Student: How does an antibody grip a site where lysines and an arginine, which favor acidic partners, sit among small or greasy side chains? The target is a DUF5666 domain-containing protein from a Terriglobia bacterium.

Target: MKTVTTLTTVFLGLAVSSFAADFKGFVQDESCSTKPAMKGDAACAKRCIDRGQKAVLVTEDGKIFKLAEQDKIKEHAGHNVTITGKLDGDTISIEKVTM

Starting antibody Fv: VH: QVQLQESGPGLVAPSQSLSITCTVSGFSVSKYTVNWVRQPPGKGLEWLGMIIPFGETYYNSALKSRLSISKDNSKSQVFLKMNSLHTDDTARYYCARIKGNGMDYWGQGTTLTVSS VL: DIVLTQSPASLSASVGETVTITCRASGNVDEDLAWYQQKQGKSPQLLVYYATDLGDGVPSRFSGSGSGTQYSLKINSLQPEDFGSYYCQHSYSDPLTFGGGTKLEIK

Modelled complex:
Amino acid sequence: MKTVTTLTTVFLGLAVSSFAADFKGFVQDESCSTKPAMKGDAACAKRCIDRGQKAVLVTEDGKIFKLAEQDKIKEHAGHNVTITGKLDGDTISIEKVTM
Amino acid sequence: QVQLQESGPGLVAPSQSLSITCTVSGFSVSKYTVNWVRQPPGKGLEWLGMIIPFGETYYNSALKSRLSISKDNSKSQVFLKMNSLHTDDTARYYCARIKGNGMDYWGQGTTLTVSS
Amino acid sequence: DIVLTQSPASLSASVGETVTITCRASGNVDEDLAWYQQKQGKSPQLLVYYATDLGDGVPSRFSGSGSGTQYSLKINSLQPEDFGSYYCQHSYSDPLTFGGGTKLEIK
């Protein structure tokens, strides 16, 4: 690493706080994520995302995060994942998805 | 194979409490919402409440002060408690799994009679 | 609470006839509506979910339709095993509610 790194310093001060974070949750379609009967239901999530609805991340405490990169997440519909990415408002820019 | 089975006390006196257990197999209560539904003799179906995979509970508006739903994921069980019973709580009580927006598997139900 | 009103409350029909049962919601349920059949002394069984999708193993003579506040269950070419009670149910919002039921009797 180079220079560093100071990179480091900027990274260590601001960069750590502005770099990606991990977000755990269930991959669900946005329309059903607010409906109590369908919240957390894998069949609902798969059906609605397959029909073109946008995927969101629903955390264990019920928060809903929008996801910028739909193509990175659609295959995970109806599964619990960890998304590494940057939060901007209510939207995560996805860097990595692990199951 | 998905199965649900209710077990309860059968006969209870007014003003006492009801506890019914729904034991499930073939699916995880950590992944599926379970509903409670009752049916008084000769009457229609009445939704009582549900517990969703995240553990949140929702209740029939008219009954919610008397109802409590909980689950034990490790035992594959969902519990319904109803306090302050009246004779018009006499009904068959069902648990049912919901998938999407349809209750696709139901238990055979257990009858509660509330009588002095 | 969304109230579901089923029509008719009871219906007599002959084997081979086609019947339609309706379910009107007091507010939009956005196709989050299911239909159930209940035979005397038995648990309810799912027929239709998402207003139009047939449940597993449900014969194709059953069909659901509708949107918004108006929904229907159609049974083509009634069979002896179709007699019983039918209920609609919405999952659009808390609380979930059932319709009052429709009893279908053989003529």
């Amino acid at each position: 690493m180079k220079t560093v790194t100071t990179l480091t310093t900027v990274f260590l001060g601001l960069a750590v706080s502005s770099f990606a974070a991990d977000f755990k949750g269930f991959v669900q379609d946005e329309s059903c994520s607010t409906k109590p009967a369908m919240k957390g239901d894998a069949a609902c999530a798969k059906r609605c995302i397959d029909r073109g609805q946008k995927a969101v991340l629903v955390t264990e405490d019920g928060k809903i995060f929008k996801l910028a990169e739909q193509d990175k997440i659609k295959e995970h519909a109806g599964h619990n994942v960890t998304i590494t990415g940057k939060l901007d408002g209510d939207t995560i820019s996805i860097e990595k998805v692990t199951m | 194979q998905v199965q649900l089975q209710e077990s309860g006390p059968g006969l209870v006196a007014p003003s006492q409490s009801l506890s019914i257990t729904c034991t499930v197999s073939g699916f995880s209560v950590s992944k599926y919402t379970v509903n409670w539904v009752r049916q008084p003799p000769g009457k229609g179906l009445e939704w009582l409440g549900m517990i969703i995979p995240f553990g949140e509970t929702y209740y029939n508006s008219a009954l919610k002060s008397r109802l409590s739903i909980s689950k034990d994921n490790s035992k594959s069980q969902v519990f319904l408690k109803m306090n302050s019973l009246h004779t018009d709580d006499t009904a068959r009580y069902y648990c049912a799994r919901i998938k999407g927006n349809g209750m696709d598997y139901w238990g055979q139900g257990t009858t509660l009679t509330v009588s002095s | 609470d969304i109230v579901l009103t089923q029509s008719p409350a009871s219906l007599s029909a002959s084997v081979g006839e086609t019947v339609t049962i309706t379910c009107r919601a007091s507010g939009n349920v956005d196709e989050d509506l299911a239909w159930y059949q209940q035979k005397q002394g038995k648990s309810p069984q799912l027929l239709v979910y998402y207003a139009t999708d047939l449940g597993d193993g449900v014969p194709s003579r059953f069909s659901g339709s509708g949107s918004g506040t108006q929904y229907s269950l159609k049974i083509n070419s009634l069979q002896p095993e179709d007699f019983g009670s039918y209920y609609c149910q919405h999952s659009y919002s808390d609380p979930l509610t059932f319709g009052g039921g429709t009893k279908l009797e053989i003529k």

Tutor: It has to match both kinds of chemistry. Every structure and outcome here is a computed prediction, with nothing measured at the bench. Numbering runs sequentially along each chain; antibody residues are marked heavy or light, and the rest belong to the target.

Student: Is light Tyr50Val tolerated without loss of affinity?

Tutor: Yes, predicted affinity is about unchanged, and the baseline stays. The CDR-L2 tyrosine lies against Arg47, which the shorter valine hardly reaches, so that contact seems dispensable.

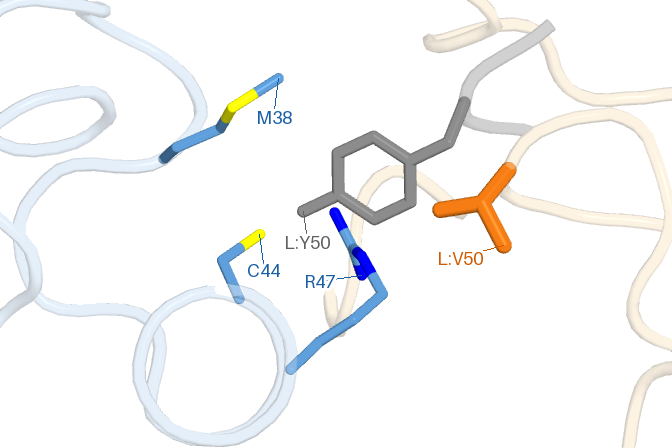
Light Tyr50Val beside target Met38, Cys44 and Arg47, with the old side chain gray, the new one orange and target residues blue. Throughout, dashed lines are the polar contacts of just the one model drawn; some don't hold up in repeat predictions, and the text doesn't count them.

Student: Is light Asp30Asn + light Asp32Asn an improvement?

Tutor: No, it's predicted to be a long step backward. In CDR-L1, light Asp32 rests against Lys35 and Met38 and salt-bridges the lysine, which light Asp30 only grazes. The mutant has no reliable placement. Losing negative charge near Lys35 is a plausible cause, though neither mutation is tested alone.

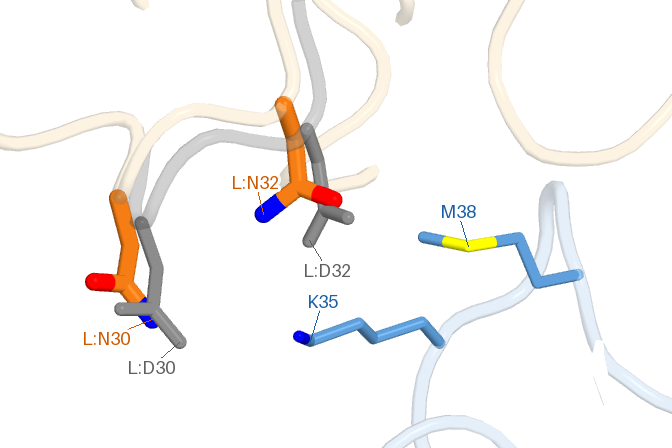
Light Asp30Asn + light Asp32Asn with target Lys35 and Met38.

Student: Does heavy Phe54Leu + light Ser91Thr do anything to binding?

Tutor: Yes, it greatly weakens predicted binding. The CDR-H2 phenylalanine covers Phe26, Lys39, Gly40 and Val58, while the CDR-L3 serine skims Lys35, Ala37 and Met38. With no trustworthy mutant structure, either the lost ring or the added methyl could be responsible.

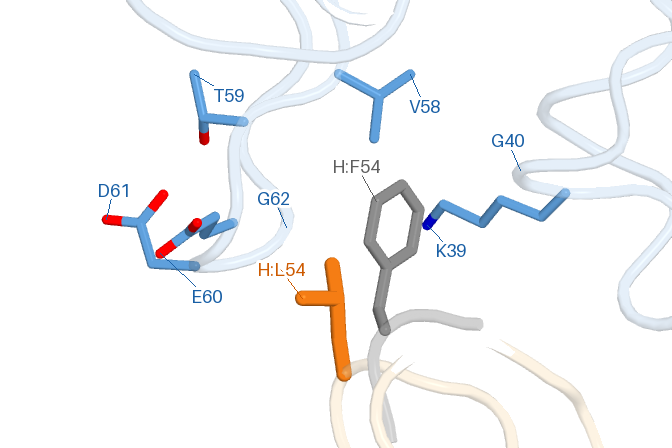
Heavy Phe54Leu with target Lys39, Gly40, Val58 and Glu60.

Student: Would heavy Tyr58Phe compromise the hold?

Tutor: Unlikely; the modelled hold stays about the same. Either ring sits against Pro36, suggesting the hydroxyl adds little. The salt bridge from heavy Glu56 to Lys39 disappears, and the baseline stays.

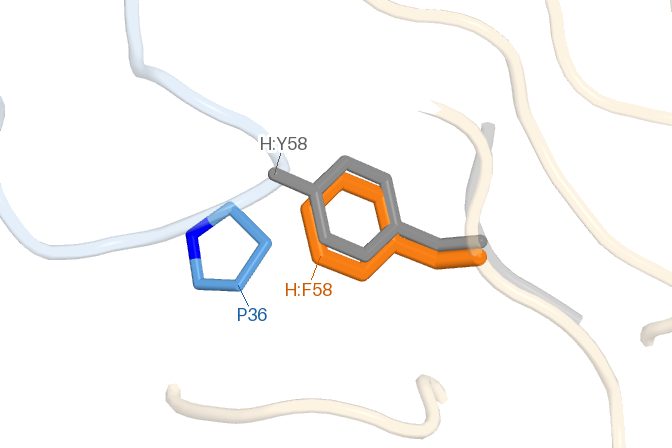
Heavy Tyr58Phe with target Pro36.

Student: How does light Tyr50Val + light Tyr92Ser look?

Tutor: Promising: predicted binding improves, making this the baseline. The smaller side chains largely withdraw from Arg47 and Lys35, respectively. Light Asp53 loses its salt bridge to Arg47, but light Asp30 gains one to Lys35. Since light Tyr50Val alone is neutral, light Tyr92Ser probably matters, perhaps by letting the lysine reach that aspartate.

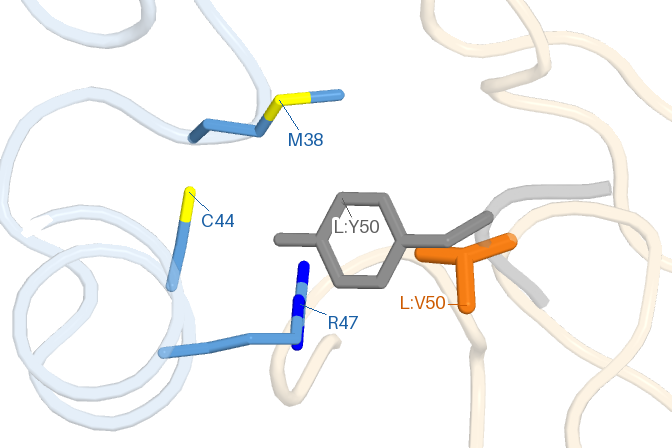
Light Tyr50Val with target Met38, Cys44 and Arg47.

Student: Is heavy Ile52Ala a weaker or stronger partner?

Tutor: Far weaker, the prediction says. The CDR-H2 isoleucine leans on Lys39, and with alanine the complex is uncertain. A lysine's stem is hydrocarbon, so it may need that greasy support.

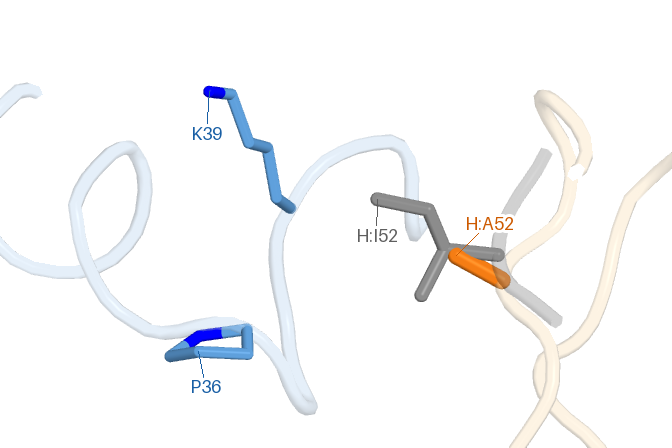
Heavy Ile52Ala with target Pro36 and Lys39.

Student: Is light Ser91Arg tolerated?

Tutor: No, predicted affinity falls sharply. The serine just brushes Ala37 and Met38, and the arginine mutant settles into no dependable arrangement. A long, charged side chain may not fit there.

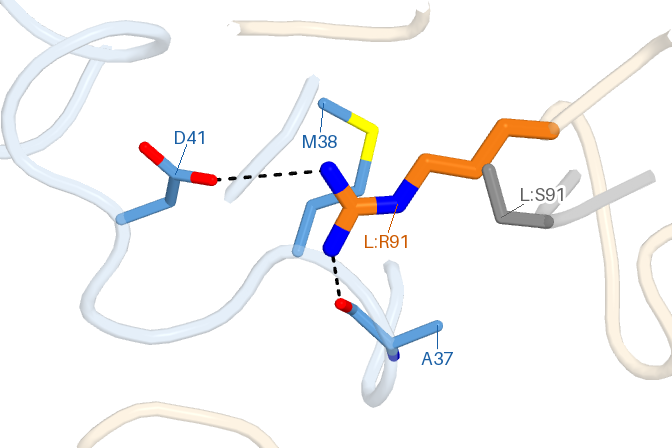
Light Ser91Arg with target Ala37, Met38 and Asp41.

Student: Does heavy Ile98Phe improve on the baseline?

Tutor: Yes, it's a predicted improvement and is carried forward. The CDR-H3 isoleucine scarcely reaches Ala37 and Asp41, whereas phenylalanine nestles against Ala37 and Met38. The larger ring probably fills spare room beside this nonpolar helical stretch.

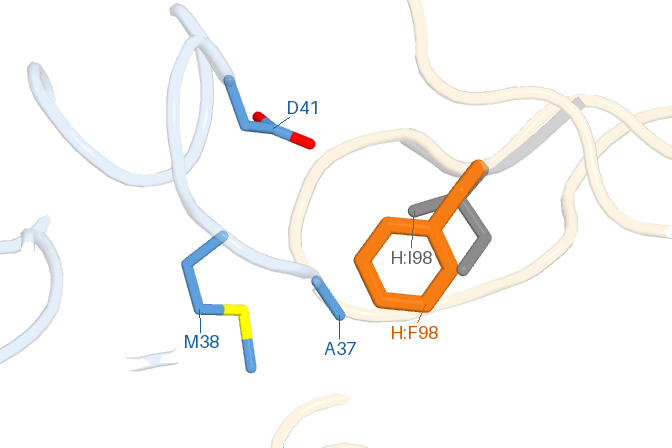
Heavy Ile98Phe with target Ala37, Met38 and Asp41.

Student: On this baseline, what does heavy Phe54Leu + light Ser91Thr do?

Tutor: It again weakens predicted binding greatly. Heavy Phe54 spans Phe26, Lys39, Gly40, Val58 and Glu60, but leucine keeps only Glu60. Threonine skims Ala37 and Met38 as serine does, and heavy Phe98 loses Met38. That points toward the missing ring, without isolating it.

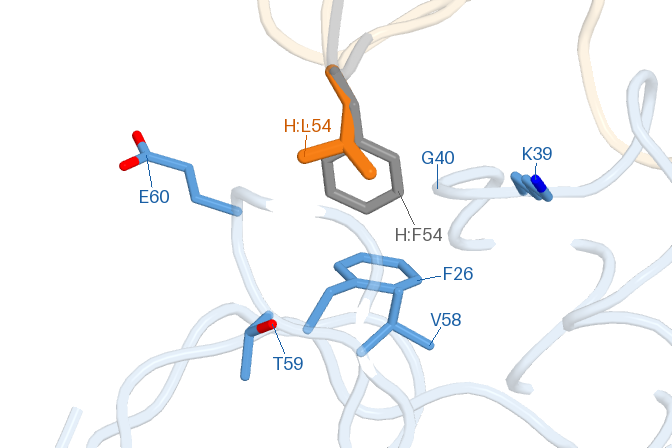
Heavy Phe54Leu with target Phe26, Lys39, Gly40, Val58 and Glu60.

Student: Would heavy Thr33Ile + heavy Tyr58Thr compromise the hold?

Tutor: Yes, severely, according to the model. The CDR-H1 threonine lightly contacts Ala37 and Lys39, and the tyrosine covers Pro36. The mutant cannot be placed reliably, so crowding by isoleucine and uncovering the proline both remain possible causes.

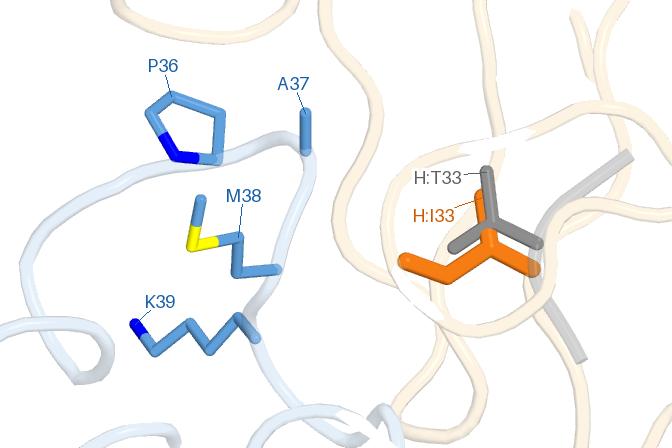
Heavy Thr33Ile with target Pro36, Ala37, Met38 and Lys39.

Student: How does heavy Glu56Asp look?

Tutor: Unremarkable, with predicted binding about unchanged and the baseline retained. Glutamate salt-bridges Lys39, while the shorter aspartate makes no lasting contact. That bridge apparently contributes little.

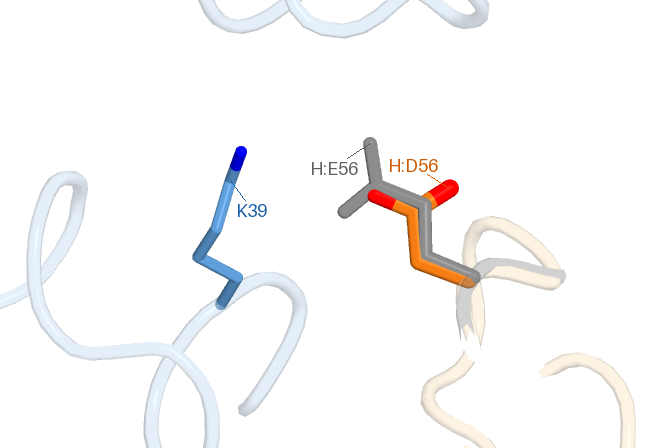
Heavy Glu56Asp with target Lys39.

Student: Is heavy Phe54Tyr + light Val50Tyr weaker or stronger?

Tutor: Apparently neither in the prediction, so the baseline stands. Heavy Tyr54 keeps the phenylalanine's contacts except Phe26, and light Tyr50 again lies against Arg47. Light Asp53 regains its Arg47 bridge, light Asp32 presses on Lys35, and heavy Thr33 hydrogen-bonds to Ala37's backbone. However, heavy Glu56 loses Lys39 and heavy Asn101 loses Met38. These shifts may offset one another.

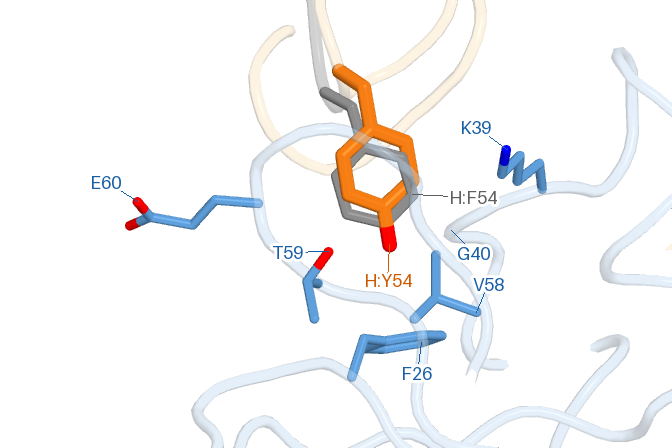
Heavy Phe54Tyr with target Phe26, Lys39, Gly40, Val58 and Glu60.

Student: Is heavy Phe54Gln + heavy Glu56Gln tolerated?

Tutor: No, some predicted affinity is lost. Glutamine only grazes Lys39, Gly40 and Glu60 where the ring lay broadly. The neighboring salt bridge to Lys39 goes, and heavy Phe98 loses Met38. Because that bridge seems expendable, the ring is the likelier cause, though charge changes too.

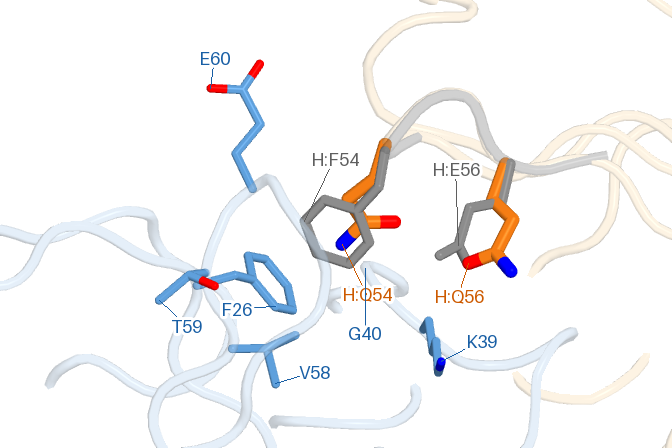
Heavy Phe54Gln + heavy Glu56Gln with target Phe26, Lys39, Gly40, Val58 and Glu60.

Student: Is heavy Pro53Val + heavy Asn101Phe an improvement?

Tutor: Yes, a predicted improvement, and the new baseline. Valine sits against Gly40 as proline does. In CDR-H3, asparagine contacts only Met38, while phenylalanine also reaches Cys44, Arg47 and Cys48. Light Asp53 bridges Arg47 again, although heavy Glu56 loses Lys39 and heavy Phe98 loses Met38. A ring should suit that sulfur-rich patch, but the mutations share the credit.

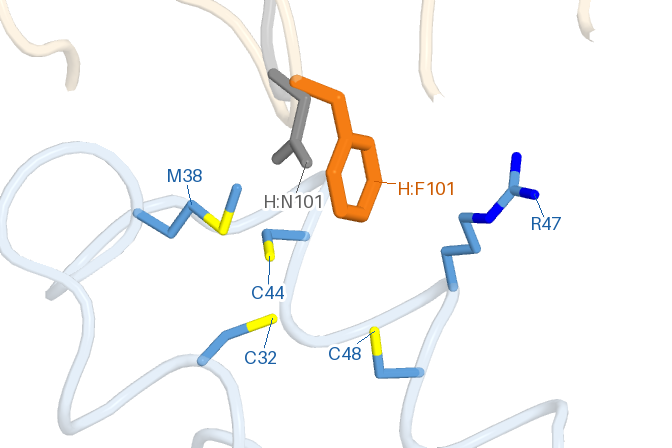
Heavy Asn101Phe with target Cys32, Met38, Cys44, Arg47 and Cys48.

Student: Does heavy Lys99Arg do anything?

Tutor: Not really; it's predicted to be neutral and isn't kept. Both long, positive side chains rest against Ala43, so arginine seems to offer nothing extra.

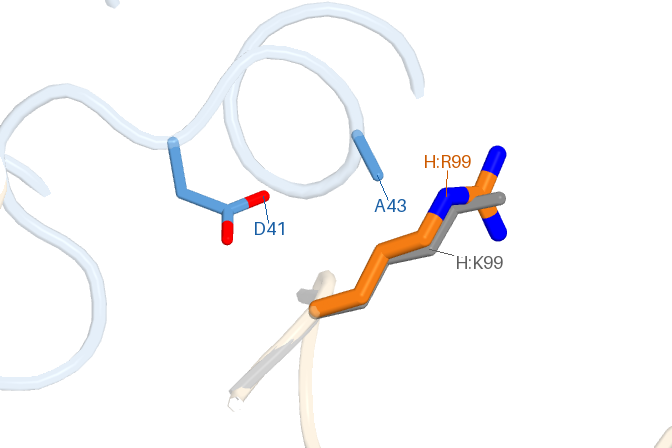
Heavy Lys99Arg with target Asp41 and Ala43.

Student: Which design comes out best?

Tutor: The one carrying heavy Pro53Val + heavy Ile98Phe + heavy Asn101Phe + light Tyr50Val + light Tyr92Ser. It is predicted to bind far better than the start, with a confidently modelled interface.

Final Fv: VH: QVQLQESGPGLVAPSQSLSITCTVSGFSVSKYTVNWVRQPPGKGLEWLGMIIVFGETYYNSALKSRLSISKDNSKSQVFLKMNSLHTDDTARYYCARFKGFGMDYWGQGTTLTVSS VL: DIVLTQSPASLSASVGETVTITCRASGNVDEDLAWYQQKQGKSPQLLVYVATDLGDGVPSRFSGSGSGTQYSLKINSLQPEDFGSYYCQHSSSDPLTFGGGTKLEIK

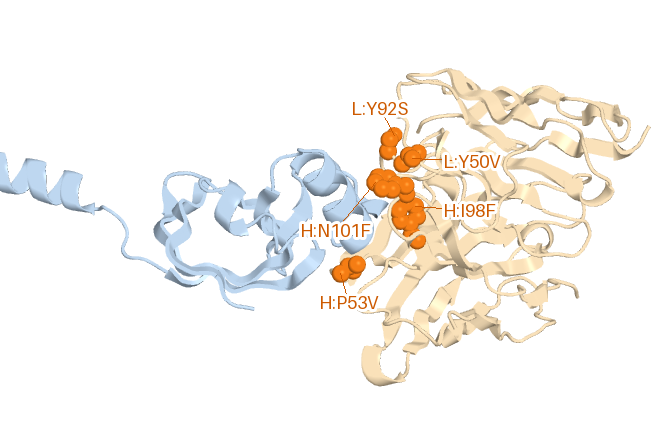
The final complex, with the target pale blue, the antibody pale orange and the side chains that differ from the start as orange spheres.

Student: So what does this target want?

Tutor: The predictions favor aromatic rings at heavy 54 over Lys39, Gly40 and Val58, at heavy 98 against Ala37, and probably at heavy 58 on Pro36 and heavy 101 by Met38 and the cysteines. They favor a sizeable nonpolar side chain at heavy 52, aspartates at light 30 and 32 for Lys35, and small residues at light 91 and probably 92. Heavy Met50 and light Leu96 add nonpolar contact with Ala37, heavy Gly100's backbone hydrogen-bonds to Asp41, and light Asp53 pairs with Arg47, though none is varied. Light 50 and heavy 56 and 99 accept the alternatives tried.

The predictions argue against alanine at heavy 52, arginine at light 91, neutralizing both CDR-L1 aspartates, and combinations that remove the ring at heavy 54 or 58.